The target is a GCN5-related N-acetyl-transferase from Luteibacter.

Target sequence: MAADIGIRDAPDEGRFIAELGRQSASAWYERNGRVLRFFRVDISQALIENGVGIQLMRVALAQARLQGFLVEPACDFVTEYMRDNPETQDLLTSDGWRMLQRSDNNALTEREISVLRGIAAGLENKQIAERLGLSTETVKEHLSHAMSKLQANNRTHAVAIALKRGFLR

Starting binder sequence: QDVPTDADFEDAYEKAQEVVSGNPDVSLTFDPETGQLVPTISLAAAGSPEVDDVMDQAFDFFYDAYRSWLRRRRRRRR

The predicted pose of the binder on its target:
């Protein structure tokens, strides 16, 4: 069967849509200023098997780039696509980076992020420990794990990487 | 507002059209009502390596144009 799929933005409906006759696949988003937050992808098994999902996401992210939007992946489909396609990651907001990291085996934990935030604020380990209700040894452990996950050489380097990747403000 | 415009992508569109025109399973059209690029892809070929390659090439021109625009924007802020 010779059928064609058109893929377009439907901003009035808040989605990118791939249409084939009466069938469609949709990547739903909320626009907040210059950020598109993709919160759901509706796609049938048949369309997934034909590769329509990948093409839908390629078009959606390319168009977001063209129109000067950043992207927040708020569902598994979009998160996995952007993880599998690193060239799309320059579109991520700081929150979007955290979403990708939460699904990664090497994702920073909330405690690890809290420790790095304290270091970025200029706090000593003892002060961080007091603020978080932890021992200084526990703070050192979180920092060591964060440095390993970030492949950082020291605590200053860990903060710089975390800032660059959007784990910190 | 400092965002890209259609003019920032005219060369990329022309290059993308040239790449796409060599593949019968992909076309690109410009939708004047929304100002967007609308690809049409043959269903039977949508998952094929050939279509993936053509789509990657076509949209890489737009990605390169966007990066160039970012560099120009940084200079204007000086």
């Amino acid at each position: 069967m010779a059928a064609d799929i058109g893929i377009r933005d439907a901003p009035d409906e808040g989605r990118f849509i791939a249409e084939l006759g009466r069938q469609s696949a949709s990547a739903w988003y909320e626009r907040n200023g210059r950020v598109l937050r993709f919160f759901r992808v509706d796609i049938s098994q048949a369309l997934i098997e034909n590769g329509v999902g990948i093409q839908l996401m390629r078009v959606a992210l390319a168009q977001a780039r063209l129109q000067g939007f950043l992207v927040e992946p708020a569902c598994d489909f979009v998160t996995e696509y952007m993880r599998d396609n690193p060239e799309t990651q320059d579109l991520l907001t700081s929150d979007g980076w955290r979403m990708l990291q939460r699904s990664d085996n090497n994702a920073l934990t909330e405690r690890e992020i809290s420790v790095l935030r304290g270091i970025a604020a200029g706090l000593e380990n003892k002060q961080i420990a007091e603020r978080l209700g932890l021992s200084t040894e526990t703070v050192k452990e979180h920092l060591s794990h964060a440095m390993s996950k970030l492949q950082a050489n020291n605590r200053t380097h860990a903060v710089a990487i975390a800032l660059k990747r959007g784990f910190l403000r | 507002q400092d965002v890209p415009t259609d003019a920032d992508f005219e060369d990329a569109y022309e290059k993308a059209q040239e790449v796409v025109s060599g593949n019968p399973d992909v076309s690109l059209t410009f939708d004047p009502e929304t100002g967007q690029l609308v690809p049409t892809i043959s269903l039977a070929a949508a998952g094929s390596p050939e279509v993936d390659d053509v789509m990657d090439q076509a949209f890489d021109f737009f990605y390169d144009a966007y990066r160039s625009w970012l560099r120009r924007r940084r200079r204007r802020r000086r």

All structures and binding effects here are computed predictions, not measurements.

## Step 1: F59Q

Binder F59, in helix 2, rests against target A62. What does F59Q do?

The predicted effect is negative, so the starting design remains the template, the best version so far. Q59 still touches A62, and both contacts target R58 and hydrogen-bonds to its backbone. In this setting, that apparently fails to repay the loss of the ring.

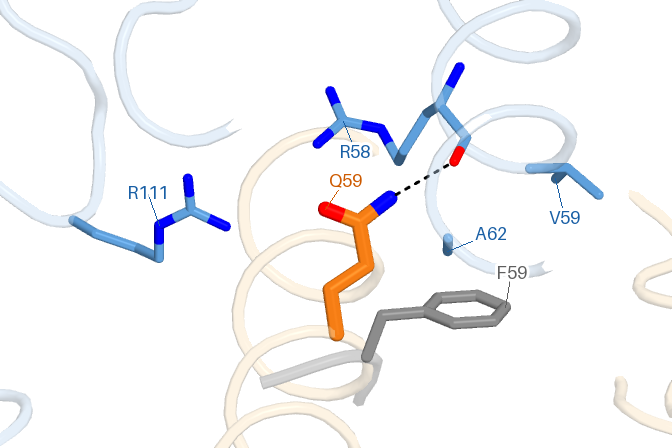
F59Q near target R58, V59 and A62, with the old side chain overlaid in gray, the new one orange and target residues blue. Throughout, dashed lines are the polar contacts of just the one model drawn; some don't hold up in repeat predictions, and the text doesn't count them.

## Step 2: Y63E

In helix 2, binder Y63 lies against target R65. How does Y63E fare?

It is predicted to be tolerated, but is not kept. E63 forms a salt bridge with R65, a gain perhaps offset by repulsion from nearby target D90.

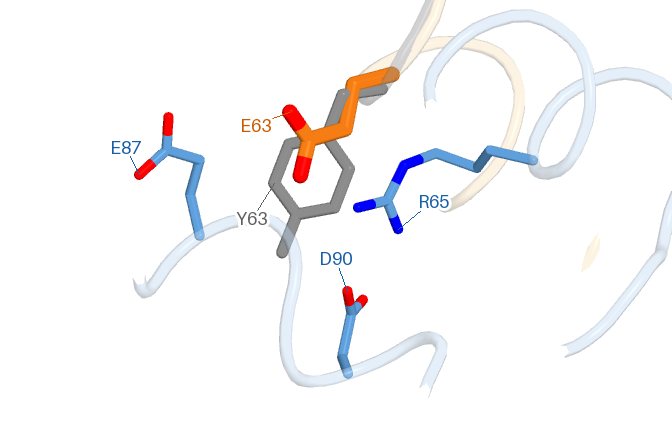
Y63E with target R65, E87 and D90.

## Step 3: P39I

Binder P39, in strand 2, shares a backbone hydrogen bond with target I7 and touches target V59. What follows from P39I?

The mutation is predicted to be advantageous and enters the template. Its contacts are unchanged, so they do not explain the gain. Removing proline's backbone constraint may suit the strand.

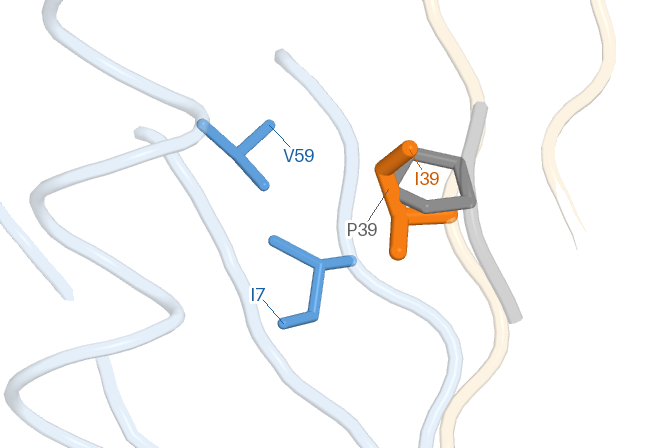
P39I beside target I7 and V59.

## Step 4: M55I

Binder M55, in helix 2, leans on target R58. What happens with M55I?

The predicted effect is strongly negative, and M55 stays. I55 still meets R58, while binder Q36 loses contact with target Q63. A stiff, beta-branched side chain may fit this helix less well than flexible methionine.

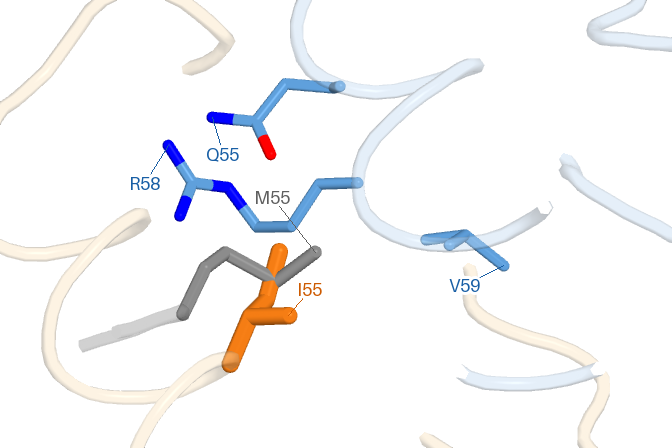
M55I among target Q55, R58 and V59.

## Step 5: D52L

From helix 2, binder D52 hydrogen-bonds to target Q55 and forms a salt bridge with target R58. How does D52L compare?

It is predicted to be severely damaging and is dropped. L52 bonds to R58 only through its backbone, and binder M55 loses its R58 contact. The site probably needs a polar side chain that engages both partners.

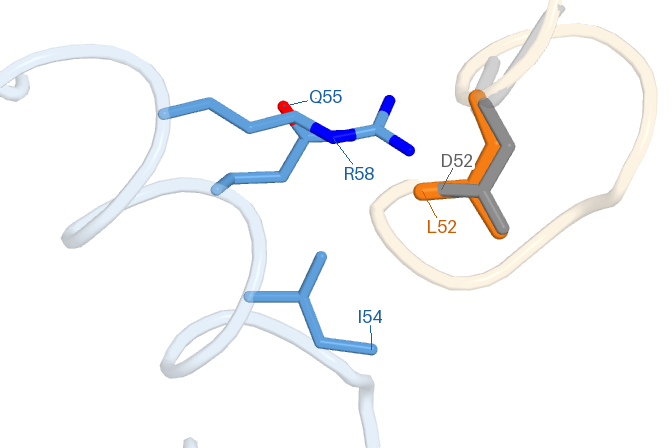
D52L with target I54, Q55 and R58.

## Step 6: A46R+F59W

The backbone of binder loop residue A46 bonds to target Q55, while binder F59 now touches target R58, V59 and A62. What does A46R+F59W bring?

The pair has a strongly negative predicted effect and is discarded. The binder can no longer be placed reliably on the target. Either larger side chain might crowd the interface, but their effects cannot be separated.

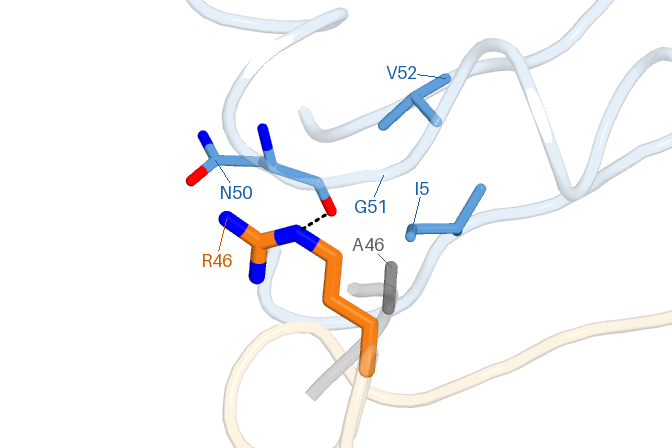
A46R near target I5, N50, G51 and V52.

## Step 7: F9L+L37Y

Binder F9 in helix 1 and L37 in strand 2 both contact target L66, and the L37 backbone bonds to target Q63. What comes of F9L+L37Y?

This step is predicted to be severely damaging, so the template stands. L9 still reaches L66, but Y37 loses both former interactions and only grazes target I7 and Q63. Disturbed packing around L66 is a plausible cause, with either mutation potentially responsible.

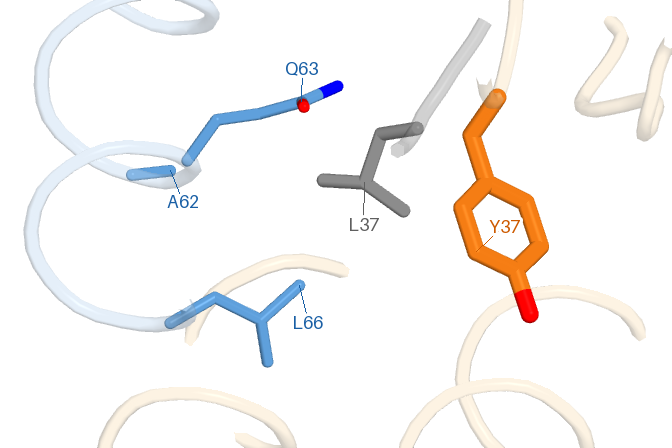
L37Y with target A62, Q63 and L66.

## Step 8: I39N

Binder I39 pairs its strand backbone with target I7 and touches target V59. What is the effect of I39N?

The predicted effect is roughly neutral, and I39 is retained. N39 keeps both interactions, although some hydrogen bonds disappear elsewhere. This suggests that the earlier gain owed more to removing proline than to adding a hydrophobic group.

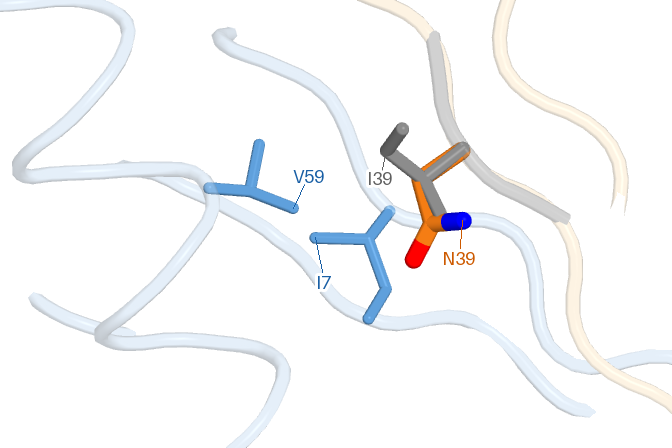
I39N beside target I7 and V59.

## Step 9: V38Y

In the template, binder V38 of strand 2 only brushes target I7. How does V38Y turn out?

Tyrosine is predicted to be tolerated but is not adopted. It settles against target R8 while binder Q36 loses its hold on target D9, so gains and losses may cancel.

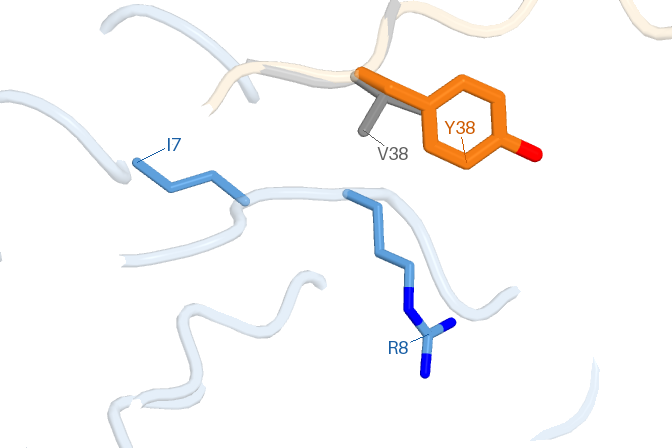
V38Y next to target I7 and R8.

## Step 10: F9K

The ring of binder F9 extends from helix 1 to target L66. What does F9K do?

The predicted effect is negative, and F9 stays. K9 touches L66 and hydrogen-bonds to its backbone, but binder P4 loses contact with target G68. A slender, charged chain probably covers the leucine less well than a ring.

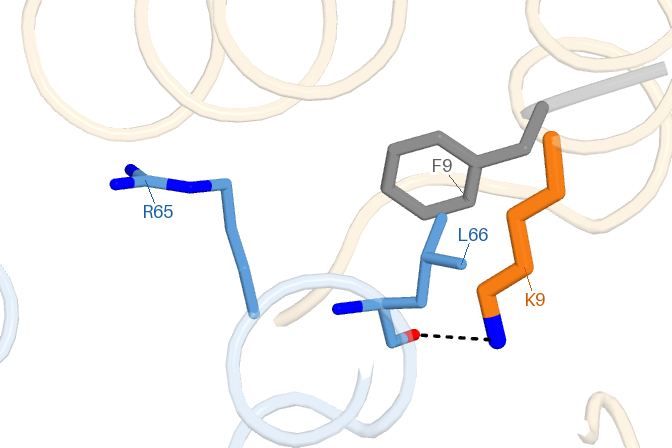
F9K with target R65 and L66.

## Step 11: I41R+A46S

Binder I41, in strand 2, pairs with the backbone of target I5 and touches target Q55, which also bonds to binder loop residue A46. What follows from I41R+A46S?

The combination is predicted to be severely damaging and is rejected. No dependable bound arrangement emerges. A long, charged arginine may disrupt the paired strands, though serine could also contribute.

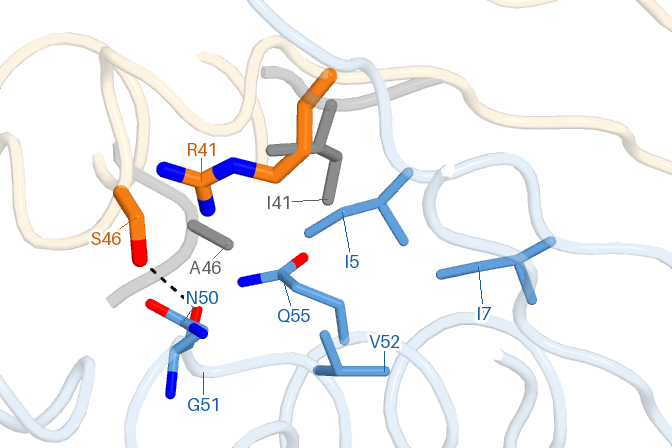
I41R+A46S near target I5, I7, N50 and Q55.

## Step 12: D52N+Y63M

Along helix 2, binder D52 engages target Q55 and R58, and binder Y63 meets target R65. How does D52N+Y63M fare?

The predicted effect is positive, and both mutations join P39I in the template. N52 hydrogen-bonds to Q55 and R58, suggesting that a charge is unnecessary there. M63 touches R65 and target E87, perhaps helped by its flexibility. Neither mutation can be credited alone.

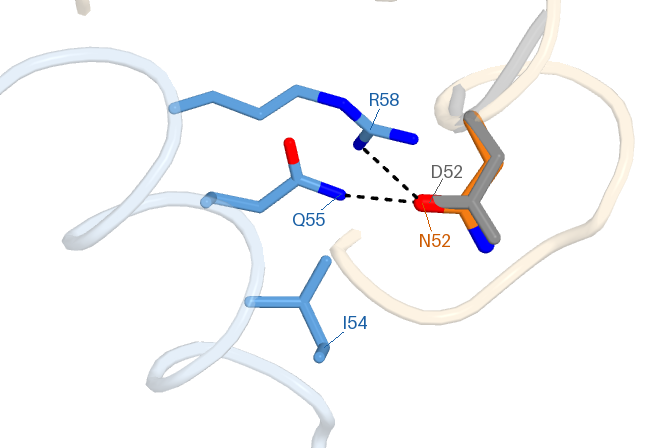
D52N with target I54, Q55 and R58.

## Step 13: L37W+N52T

Binder L37 touches target L66 and bonds through its backbone to target Q63, while binder N52 links target Q55 and R58. What happens with L37W+N52T?

A strongly negative predicted effect leaves the template unchanged. W37 keeps the backbone bond but loses L66, and T52 bonds only to Q55. Tryptophan may be too bulky, threonine too short, or both.

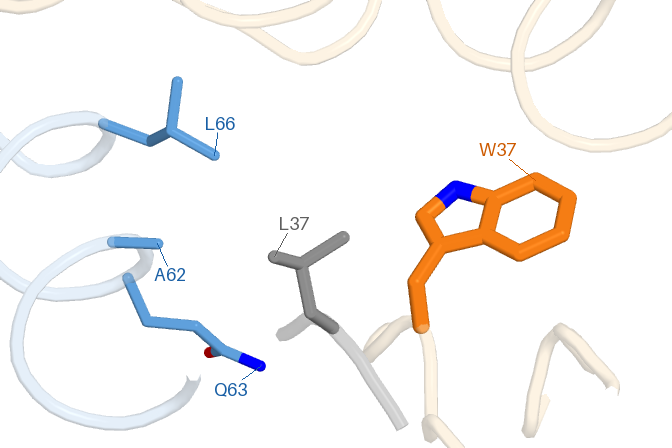
L37W near target A62, Q63 and L66.

## Step 14: F62M

Binder F62, in helix 2, sits against target L66. How does F62M compare?

It is predicted to be damaging and is not kept. M62 makes only glancing contact with L66, so the broader ring probably fills this space better.

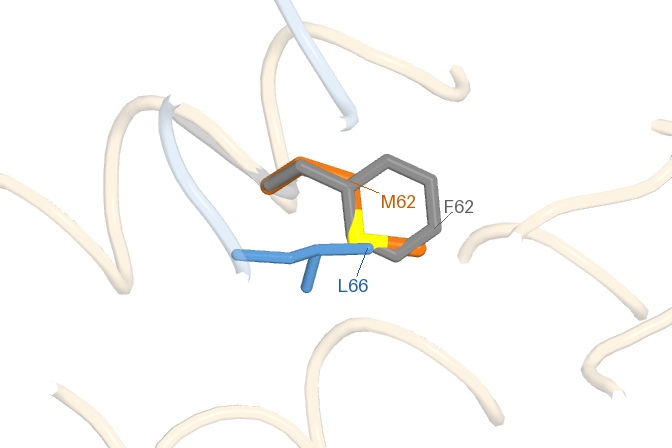
F62M beside target L66.

## Step 15: F9I

Binder F9 in helix 1 still contacts target L66. What does F9I bring?

The predicted effect is negative, so F9 remains. I9 reaches L66, but binder P4 loses target Q67 and G68. Hydrophobicity alone seems insufficient, and the ring's shape may help position the neighboring loop.

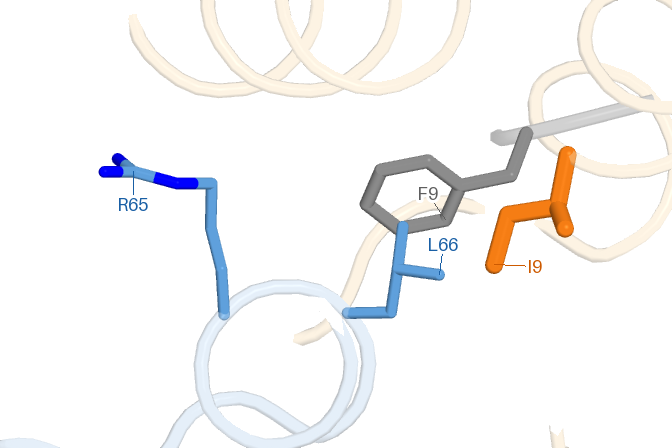
F9I with target R65 and L66.

## Step 16: F59Q+D60P

In helix 2, binder F59 touches target R58, V59 and A62, whereas binder D60 has no consistent partner. What comes of F59Q+D60P?

The pair is predicted to be tolerated but is not carried forward. Q59 hydrogen-bonds to target E87, and P60 finds no lasting contact. Since F59Q alone was unfavorable, the proline or the updated template may let glutamine sit differently.

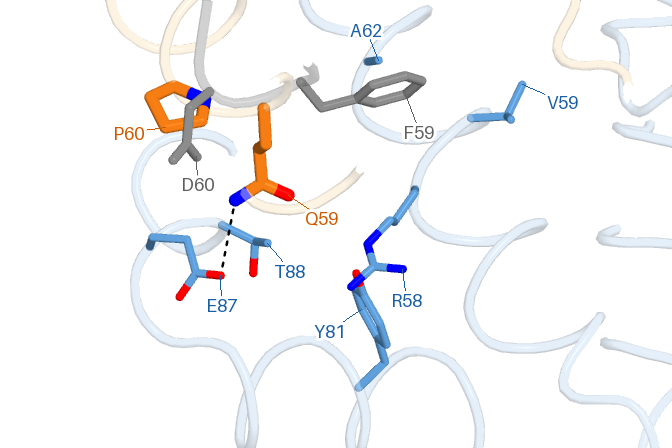
F59Q+D60P among target R58, V59, A62 and E87.

## Step 17: L37V+A44D

Binder L37, in strand 2, meets target Q63 and L66, while binder loop residue A44 skims target N50. What is the effect of L37V+A44D?

It is predicted to be severely damaging and is dropped. Both positions keep their contacts, which therefore explain little, though binder R67 loses a hydrogen bond to target E87. Valine's shorter reach or the new loop charge could be responsible.

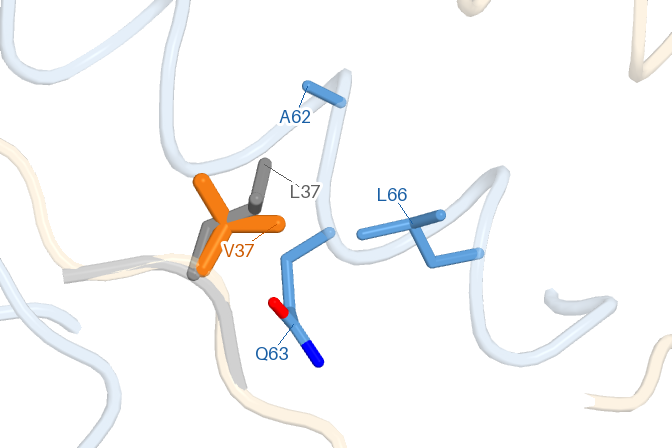
L37V with target A62, Q63 and L66.

## What the target wants

The best design carries P39I+D52N+Y63M. Together these are predicted to be strongly advantageous over the start, with a confidently modelled interface.

Final binder sequence: QDVPTDADFEDAYEKAQEVVSGNPDVSLTFDPETGQLVITISLAAAGSPEVNDVMDQAFDFFMDAYRSWLRRRRRRRR

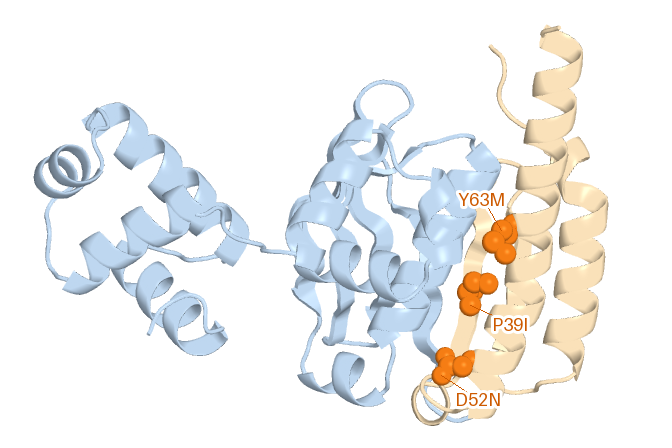
The final complex, with the target pale blue, the binder pale orange and the side chains changed by P39I+D52N+Y63M as orange spheres.

The predictions favor a binder whose backbone at positions 39, 41 and 43 pairs with target I7, I5 and A3. Position 39 accepts isoleucine or asparagine, with proline best avoided. Around target L66, they favor aromatic binder F9 and F62 together with L37, although position 37 was only changed alongside other mutations.

In binder helix 2, the preference is for a polar residue at 52 that reaches both target Q55 and R58, and for methionine over isoleucine at 55. Phenylalanine suits 59, where glutamine depends on context, while 63 is more permissive. The predictions argue against leucine at 52 and, from paired mutations only, urge caution with arginine at 41 or 46 and tryptophan at 59.